# Side chains at the interface of a minibinder and a MerR regulator

Target, from an Actinomycetes MerR family transcriptional regulator: MSASYKISQAGRLLGVSDDTIRRWVEQGLLPVTDASPAEIPGDALARRAVELSTAAADPTDVLSSARNRFTGLVTAVTVDGVAAQVDIQAGPHRVVSLMTAEAVRELGLEVGSLAVAVVKATTVIVETPRT

Starting minibinder, 92 residues: SFIEREGQRFARRLRARAEALGLDVEELLSDVDDEPESYTIGFAVYARPASEPRARPKFVYFSVFIFKRDFEPYLGDLLDAAVALVNREVRQ

In silico complex, binder last:
């Protein structure tokens, strides 16, 4: 039995309005459960999330099932001597990379650069919410 | 492998130095990604100030990226930066 979510929860999870969720249900793009009030099945919501995650094609993208890729914009580059910190904002998520100041220059990173943060699956921690 | 051992050494040094600054490191995960011209060491750190044992630990996720040609001379500087980042993020 998969989880299900209220329309407002579904909207927050996908970063869209409640009205957008309702419209998708009306259009047949999302099913609803028999609950009252109706909820969105978690598996259907996850499929829709994948459909929506297709951003514009990333010309640097190389398919890899072992790595997670977060396309975003560099929002800060902080240099302190030899070391630098690069912040990348990918949607609602901030990803941080530490590198040498030389690496920043060689990769051409500055605020506003398009960048891909690549995260190896073995460093992902999974937490579940308590209810 | 050599790079897996170096990544583990980096992780141990990071933990030790964070603890010396008064952090309670509840969990530290690391792994190395070996690309043709670069290494990346990914970190997930779960820590709190040791002076606040009831505080909820904070999660700090970051990577250390270095070109292979720069590996030996600059790894210590990146360790310094990683320690500073973890300390700053946990104490915010």
């Amino acid at each position: 039995m998969s989880a299900s979510y209220k329309i407002s929860q579904a909207g927050r999870l996908l970063g869209v309005s409640d009205d957008t969720i309702r419209r998708w249900v009306e259009q047949g793009l999302l099913p609803v459960t028999d609950a009252s009030p109706a909820e969105i099945p978690g598996d259907a919501l996850a499929r829709r999330a994948v459909e929506l995650s297709t951003a514009a094609a990333d010309p640097t993208d190389v398919l890899s099932s072992a790595r997670n890729r977060f396309t975003g914009l560099v929002t800060a580059v902080t240099v302190d001597g030899v070391a630098a910190q690069v912040d990348i904002q990918a949607g609602p998520h901030r990803v941080v990379s530490l590198m040498t100041a030389e690496a920043v220059r060689e990769l051409g990173l500055e605020v506003g650069s398009l960048a891909v943060a690549v995260v190896k699956a073995t460093t992902v921690i999974v937490e579940t919410p308590r209810t | 492998s050599f790079i897996e051992r170096e990544g583990q050494r980096f992780a141990r040094r990071l933990r030790a130095r964070a603890e010396a600054l008064g952090l309670d490191v509840e969990e530290l995960l690391s792994d190395v990604d070996d690309e043709p011209e670069s290494y990346t060491i990914g970190f997930a750190v779960y820590a709190r100030p040791a002076s606040e044992p009831r505080a909820r630990p904070k999660f700090v996720y970051f990577s250390v990226f270095i070109f292979k040609r720069d590996f030996e001379p600059y790894l210590g500087d990146l360790l310094d930066a990683a320690v500073a980042l973890v300390n700053r993020e946990v104490r915010q």

The binder's third strand pairs with the target strand carrying V96 and L98. Around this pairing lie a target helix bearing A103, E106 and L107, a patch near target V82, and a target loop that includes K120, T123 and I125. All structures and binding outcomes here are computed, and none is measured.

Target residues are always marked as such, and all others belong to the binder. Each mutant is made from and compared with the parent, the best design so far.

## The sheet, the second helix and the loop between them

Q: Y46, on the second strand, only grazes target E127. Y61, on the third, rests against target V119 and T123 and hydrogen-bonds to the latter. What does Y46R/Y61Q do?

A: It is predicted to stabilize the complex and becomes the parent. R46 still only grazes target E127, while Q61 hydrogen-bonds to the backbone of target T123. Either that bond or a positive charge near the glutamate may help.

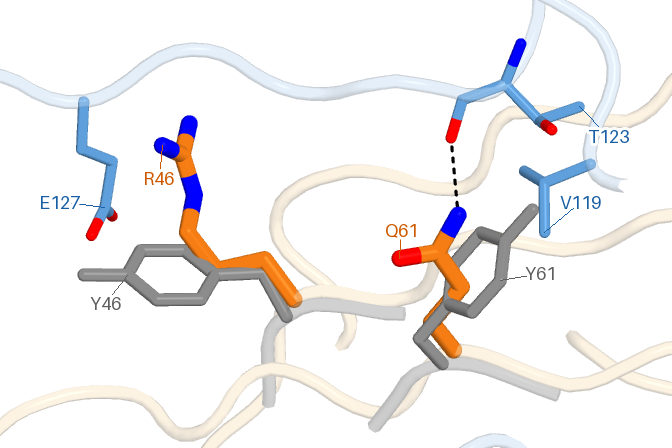
Y61Q and Y46R beside target V119, T123 and E127, with old side chains gray, new ones orange and target residues blue. These views use one predicted model apiece and draw its polar contacts as dashes; a bond that most other predictions lack is treated as absent in the text.

Q: R88, on the second helix, hydrogen-bonds to target Q85. How does R88P fare?

A: The mutant is predicted to bind worse, so R88 stays. Proline makes no lasting target contact, and E89 loses its salt bridge to target R94, although contacts appear elsewhere. Lacking a backbone NH, proline probably also disturbs the helix.

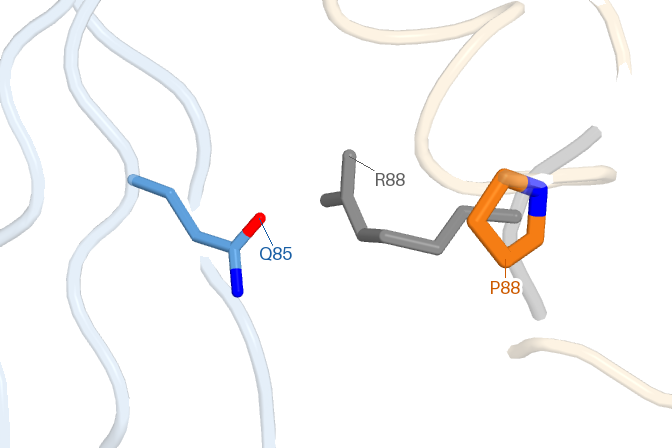
R88P with target Q85.

Q: On the third strand, F62 lies against target V96 and L98, and F67 against target A103, E106 and L107. What follows from F62Y/F67R?

A: The pair is predicted to destabilize the complex and is dropped. Y62 touches only target V96, and R67 trades the ring's packing for a salt bridge to target E106. An ion pair may not repay the nonpolar contact lost across both positions.

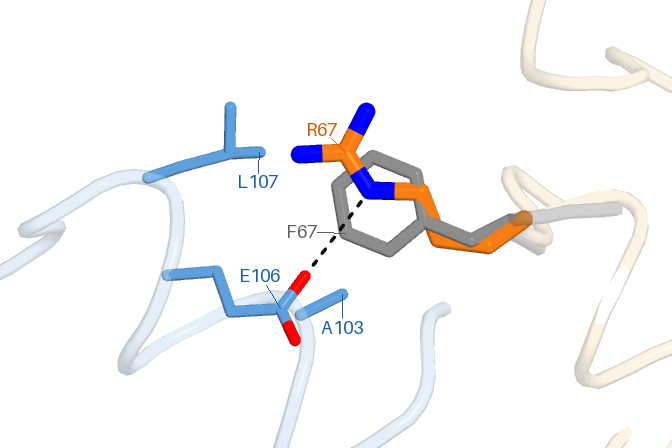
F67R with target A103, E106 and L107.

Q: R69, in the loop after the third strand, forms a salt bridge with target E106. What is the effect of R69K?

A: Predicted binding is about the same, and the parent stands. Lysine keeps the charge and the bridge, which likely explains the tolerance. Elsewhere, Q61 loses its bond to target T123 at no evident cost.

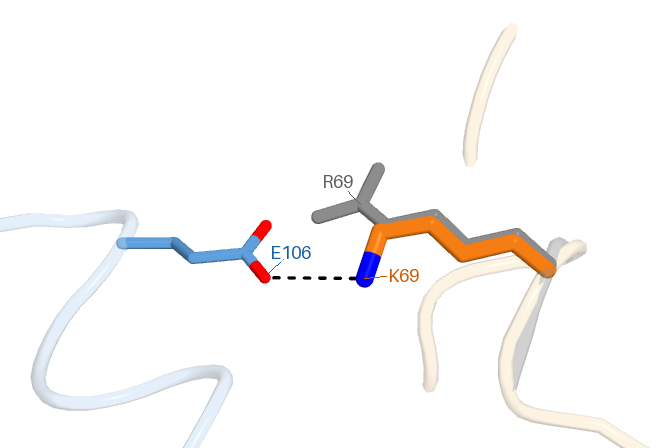
R69K with target E106.

Q: F43, on the second strand, brushes target T123, and A82, on the second helix, brushes target L98. What happens with F43H/A82L?

A: This mutant is predicted to bind far worse and is discarded. No reliable bound arrangement emerges, so contacts cannot explain the result. A more polar ring at 43 or extra bulk at 82 might disrupt the binder's own core.

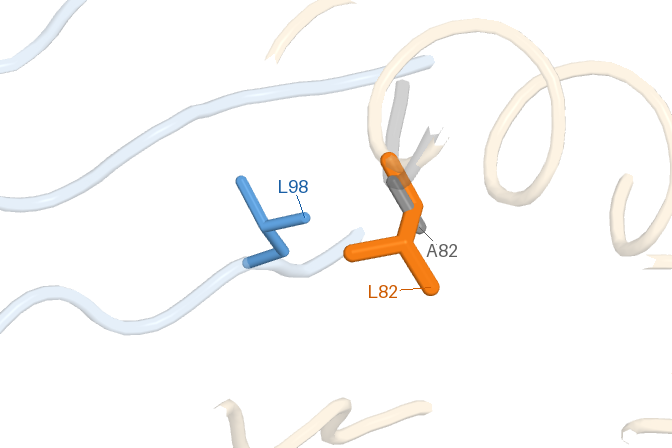
A82L with target L98.

Q: V64, on the third strand, touches target L98. How does V64I compare?

A: The predicted stability of the complex is essentially unchanged, and valine stays. Isoleucine meets the same leucine, and as another nonpolar, beta-branched residue it presumably suits the strand equally well.

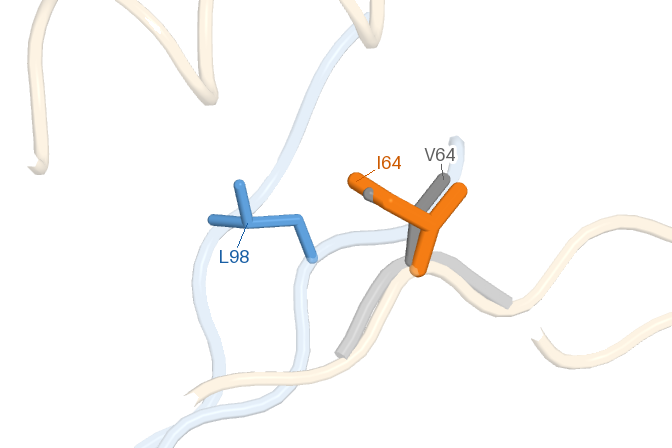
V64I with target L98.

## The near end of the second helix

Q: L75 has no persistent contact with the target. What does L75I do?

A: It is predicted to stabilize the complex and is carried forward. I75 has no persistent target contact either. Y74 loses contact with target T100, and R56 no longer sits near the like-charged target R130. Reduced repulsion or altered internal packing could contribute, but the contacts give no clear explanation.

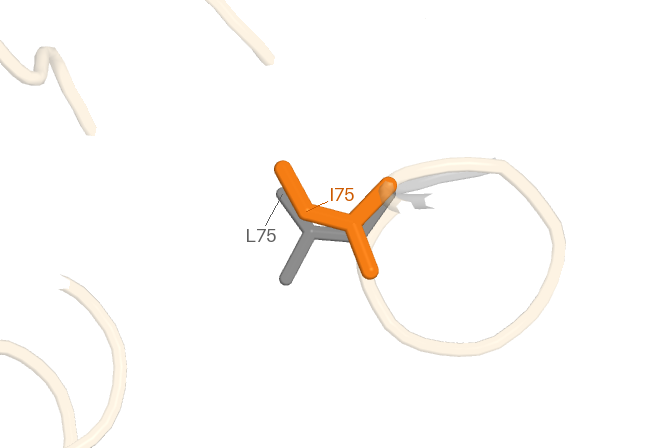
L75I, with no target residue near enough to be drawn.

Q: L78 nestles against target A83, M99 and T100. How does L78R fare?

A: The substitution is predicted to destabilize the complex greatly, and leucine is retained. The binder can no longer be placed on the target with confidence. A long, charged side chain probably cannot be accommodated in this largely nonpolar patch.

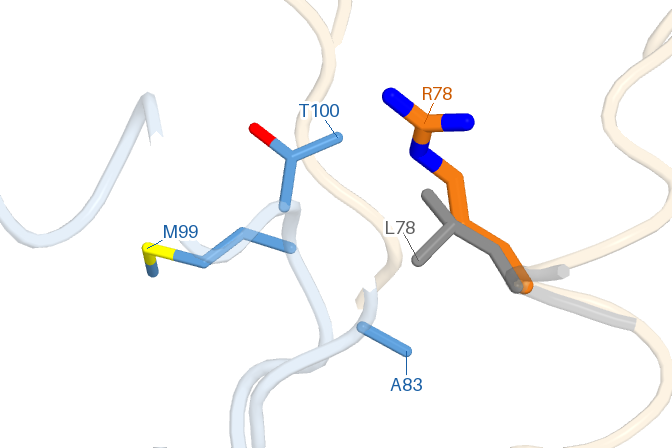
L78R with target A83, M99 and T100.

## Across the sheet and its flanks

Q: In the current parent, R46 forms a salt bridge with target E127 and lies near target R130, while R69 pairs with target E106. What comes of R46Q/R69K?

A: The mutant is predicted to bind about as well as the parent, which is kept. Q46 leans on target I125, and K69 preserves the bridge to target E106. New packing and less repulsion may offset the ion pair lost at 46.

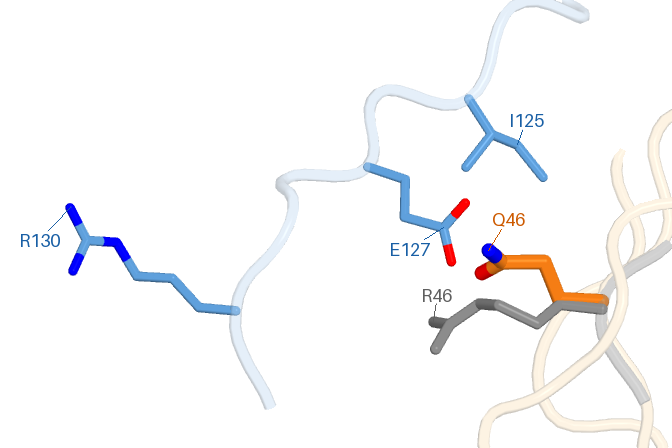
R46Q with target I125, E127 and R130.

Q: F65 makes a backbone hydrogen bond with target L98, and its ring meets target M99, A103 and L107. What does F65P do?

A: It is predicted to destabilize the complex and is not kept. P65 touches only target M99, and V64 loses contact with target L98. The likely cost is twofold, since proline cannot donate a strand-pairing hydrogen bond and is too short to reach the target helix.

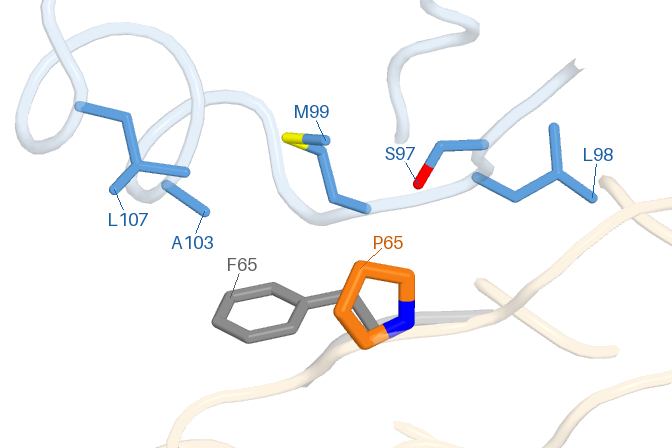
F65P with target S97, L98, M99, A103 and L107.

Q: R69 still pairs with target E106. What is the effect of R69Y?

A: Predicted binding hardly moves, so arginine stays. Y69 hydrogen-bonds to target E102 instead, suggesting that a neutral polar contact with this acidic helix can stand in for the salt bridge.

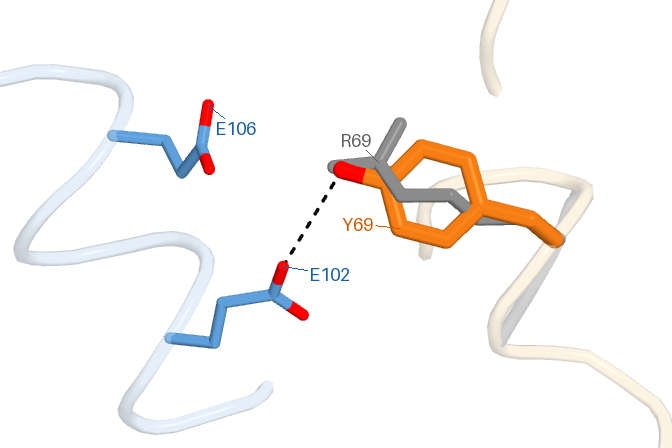
R69Y with target E102 and E106.

Q: L85, on the second helix, sits against target L98, and R69 has its bridge to target E106. How does R69Q/L85A compare with the parent?

A: It is predicted to bind far worse and is set aside. Q69 holds no steady contact, and A85 only skims target Q85 and L98. The earlier tolerance at 69 points toward lost nonpolar bulk at 85, although neither substitution is tested alone.

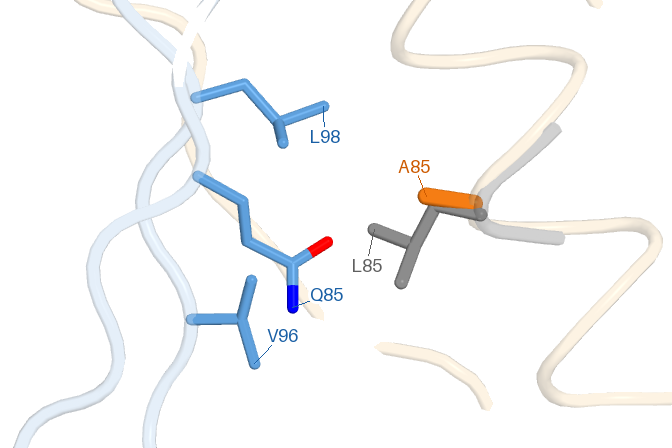
L85A with target Q85, V96 and L98.

Q: The F65 ring contacts target M99, A103 and L107, while L78 contacts target A83, M99 and T100. What follows from F65Y/L78F?

A: Together they are predicted to destabilize the complex severely, and the parent stands. Y65 keeps the backbone pairing but loses target L107, and F78 exchanges target A83 for target L98. Both larger side chains adjoin target M99, so crowding is plausible, as is a cost for burying the hydroxyl. Their effects cannot be separated.

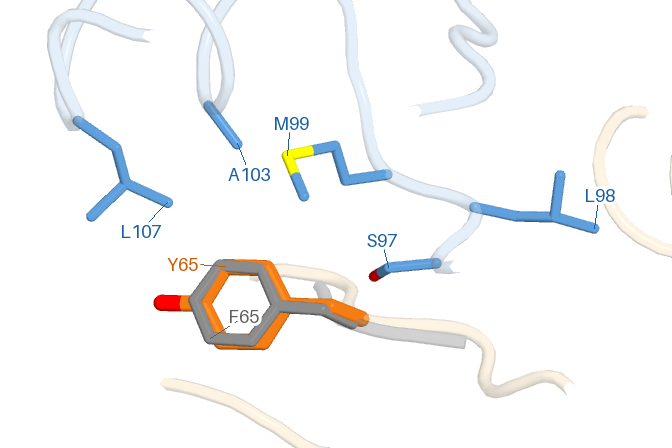
F65Y with target S97, L98, M99, A103 and L107.

Q: S63 pairs through its backbone with target V96 and L98 and also hydrogen-bonds to target S97. D77, on the second helix, touches target V82. What does S63N/D77M do?

A: There is little predicted change, and neither substitution is adopted. N63 keeps the pairing and bonds to the backbone of target V118 in place of target S97, while M77 still touches target V82. The intact pairing may matter more than these side chains.

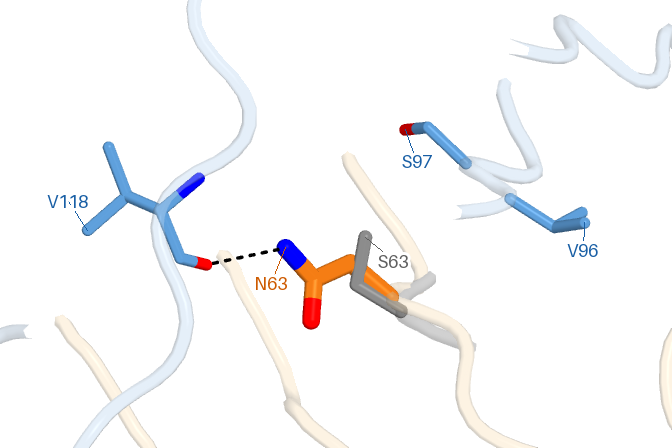
S63N with target V96, S97 and V118.

Q: A44, on the second strand, touches target I125, and F62 covers target V96 and L98. How does A44T/F62I fare?

A: This mutant is predicted to bind worse and is dropped. T44 adds a hydrogen bond to the backbone of target T123, but I62 no longer reaches target V96. The links from R46 to target E127 and from S63 to target S97 also disappear. Reduced coverage at 62 may be responsible, though threonine could share the blame.

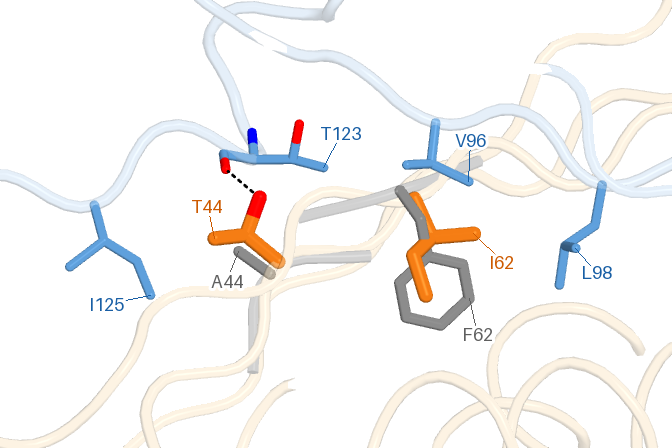
F62I and A44T with target V96, L98, T123 and I125.

## Beside the target's loop and strand

Q: Q61 hydrogen-bonds to the backbone of target T123, and L85 touches target L98. What happens with Q61P/L85F?

A: The complex is predicted to be about as stable as before, and the parent remains. P61 has no lasting target contact and V64 loses target L98, but F85 spreads across target Q85, V96 and L98. Broader packing may balance the losses, or both substitutions may matter little.

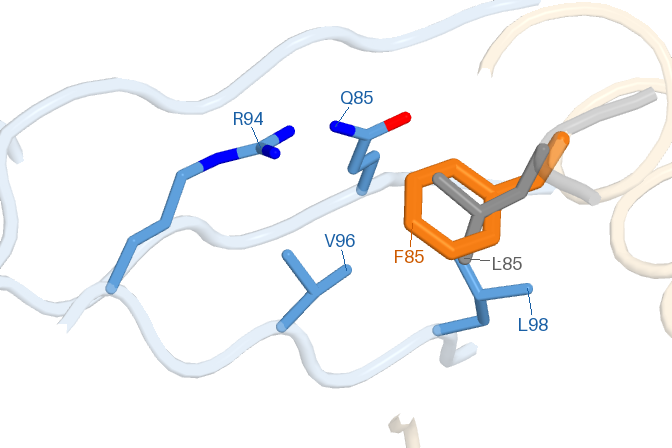
L85F with target Q85, R94, V96 and L98.

Q: G42, on the second strand, scarcely reaches target T123, and F59, on the third, rests on target I125. What does G42Y/F59P do?

A: The mutant is predicted to bind better and becomes the parent. Y42 lies against target V118 and K120, while P59 makes no steady contact. Nearby, D33 gains a salt bridge to target K120 and R46 meets target I125, as V32 and L29 lose their respective contacts with those residues. A ring filling the space beside glycine is a plausible reason, but the two substitutions are not tested separately.

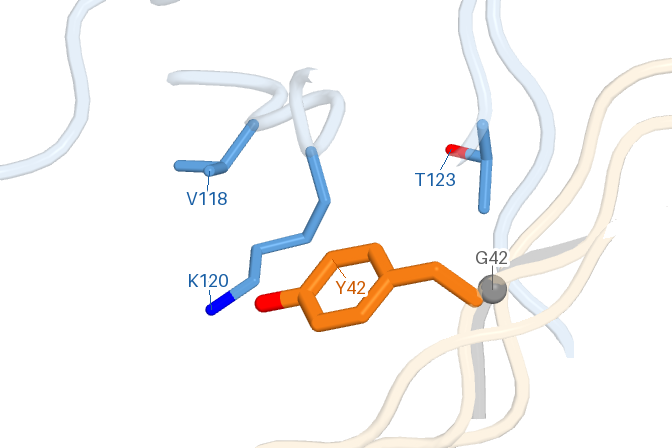
G42Y with target V118, K120 and T123.

Q: L78 remains against target A83, M99 and T100. What is the effect of L78E?

A: It is predicted to destabilize the complex sharply and is rejected. E78 hydrogen-bonds to the backbone of target M99 and T100 and still touches the methionine, but loses target A83. Those bonds probably cannot repay stripping water from a charge, which would also fit the arginine result.

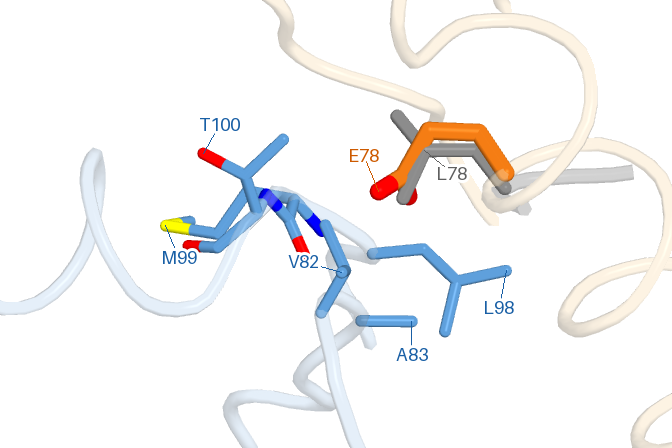
L78E with target V82, A83, L98, M99 and T100.

## The whole interface

The best design carries G42Y/Y46R/F59P/Y61Q/L75I and is predicted to bind far better than the start.

Its sequence: SFIEREGQRFARRLRARAEALGLDVEELLSDVDDEPESYTIYFAVRARPASEPRARPKPVQFSVFIFKRDFEPYIGDLLDAAVALVNREVRQ

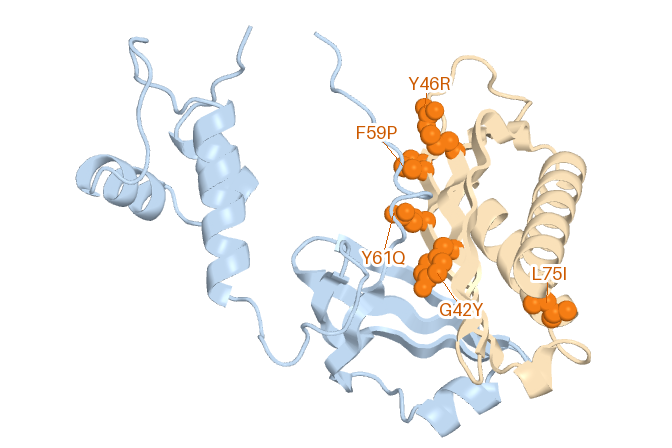
The final complex, with the target pale blue, the binder pale orange and side chains that differ from the start as orange spheres.

The predictions favor a binder strand that pairs with target V96 and L98 through positions 63 and 65, surrounded by well-fitted nonpolar side chains. That means phenylalanine at 62, 65 and 67, leucine at 78, and a large hydrophobic residue at 85, although much of this evidence comes from double substitutions. Beside the target loop, they favor Y42 together with P59, and R46 together with Q61. Isoleucine is preferred to leucine at 75, away from direct contact.

Position 69 accepts arginine, lysine or tyrosine, each of which reaches a glutamate on the target helix, and 64 accepts valine or isoleucine. The predictions argue against either charge at 78, proline at 65 or 88, enlarging 65 and 78 together, and combining histidine at 43 with leucine at 82.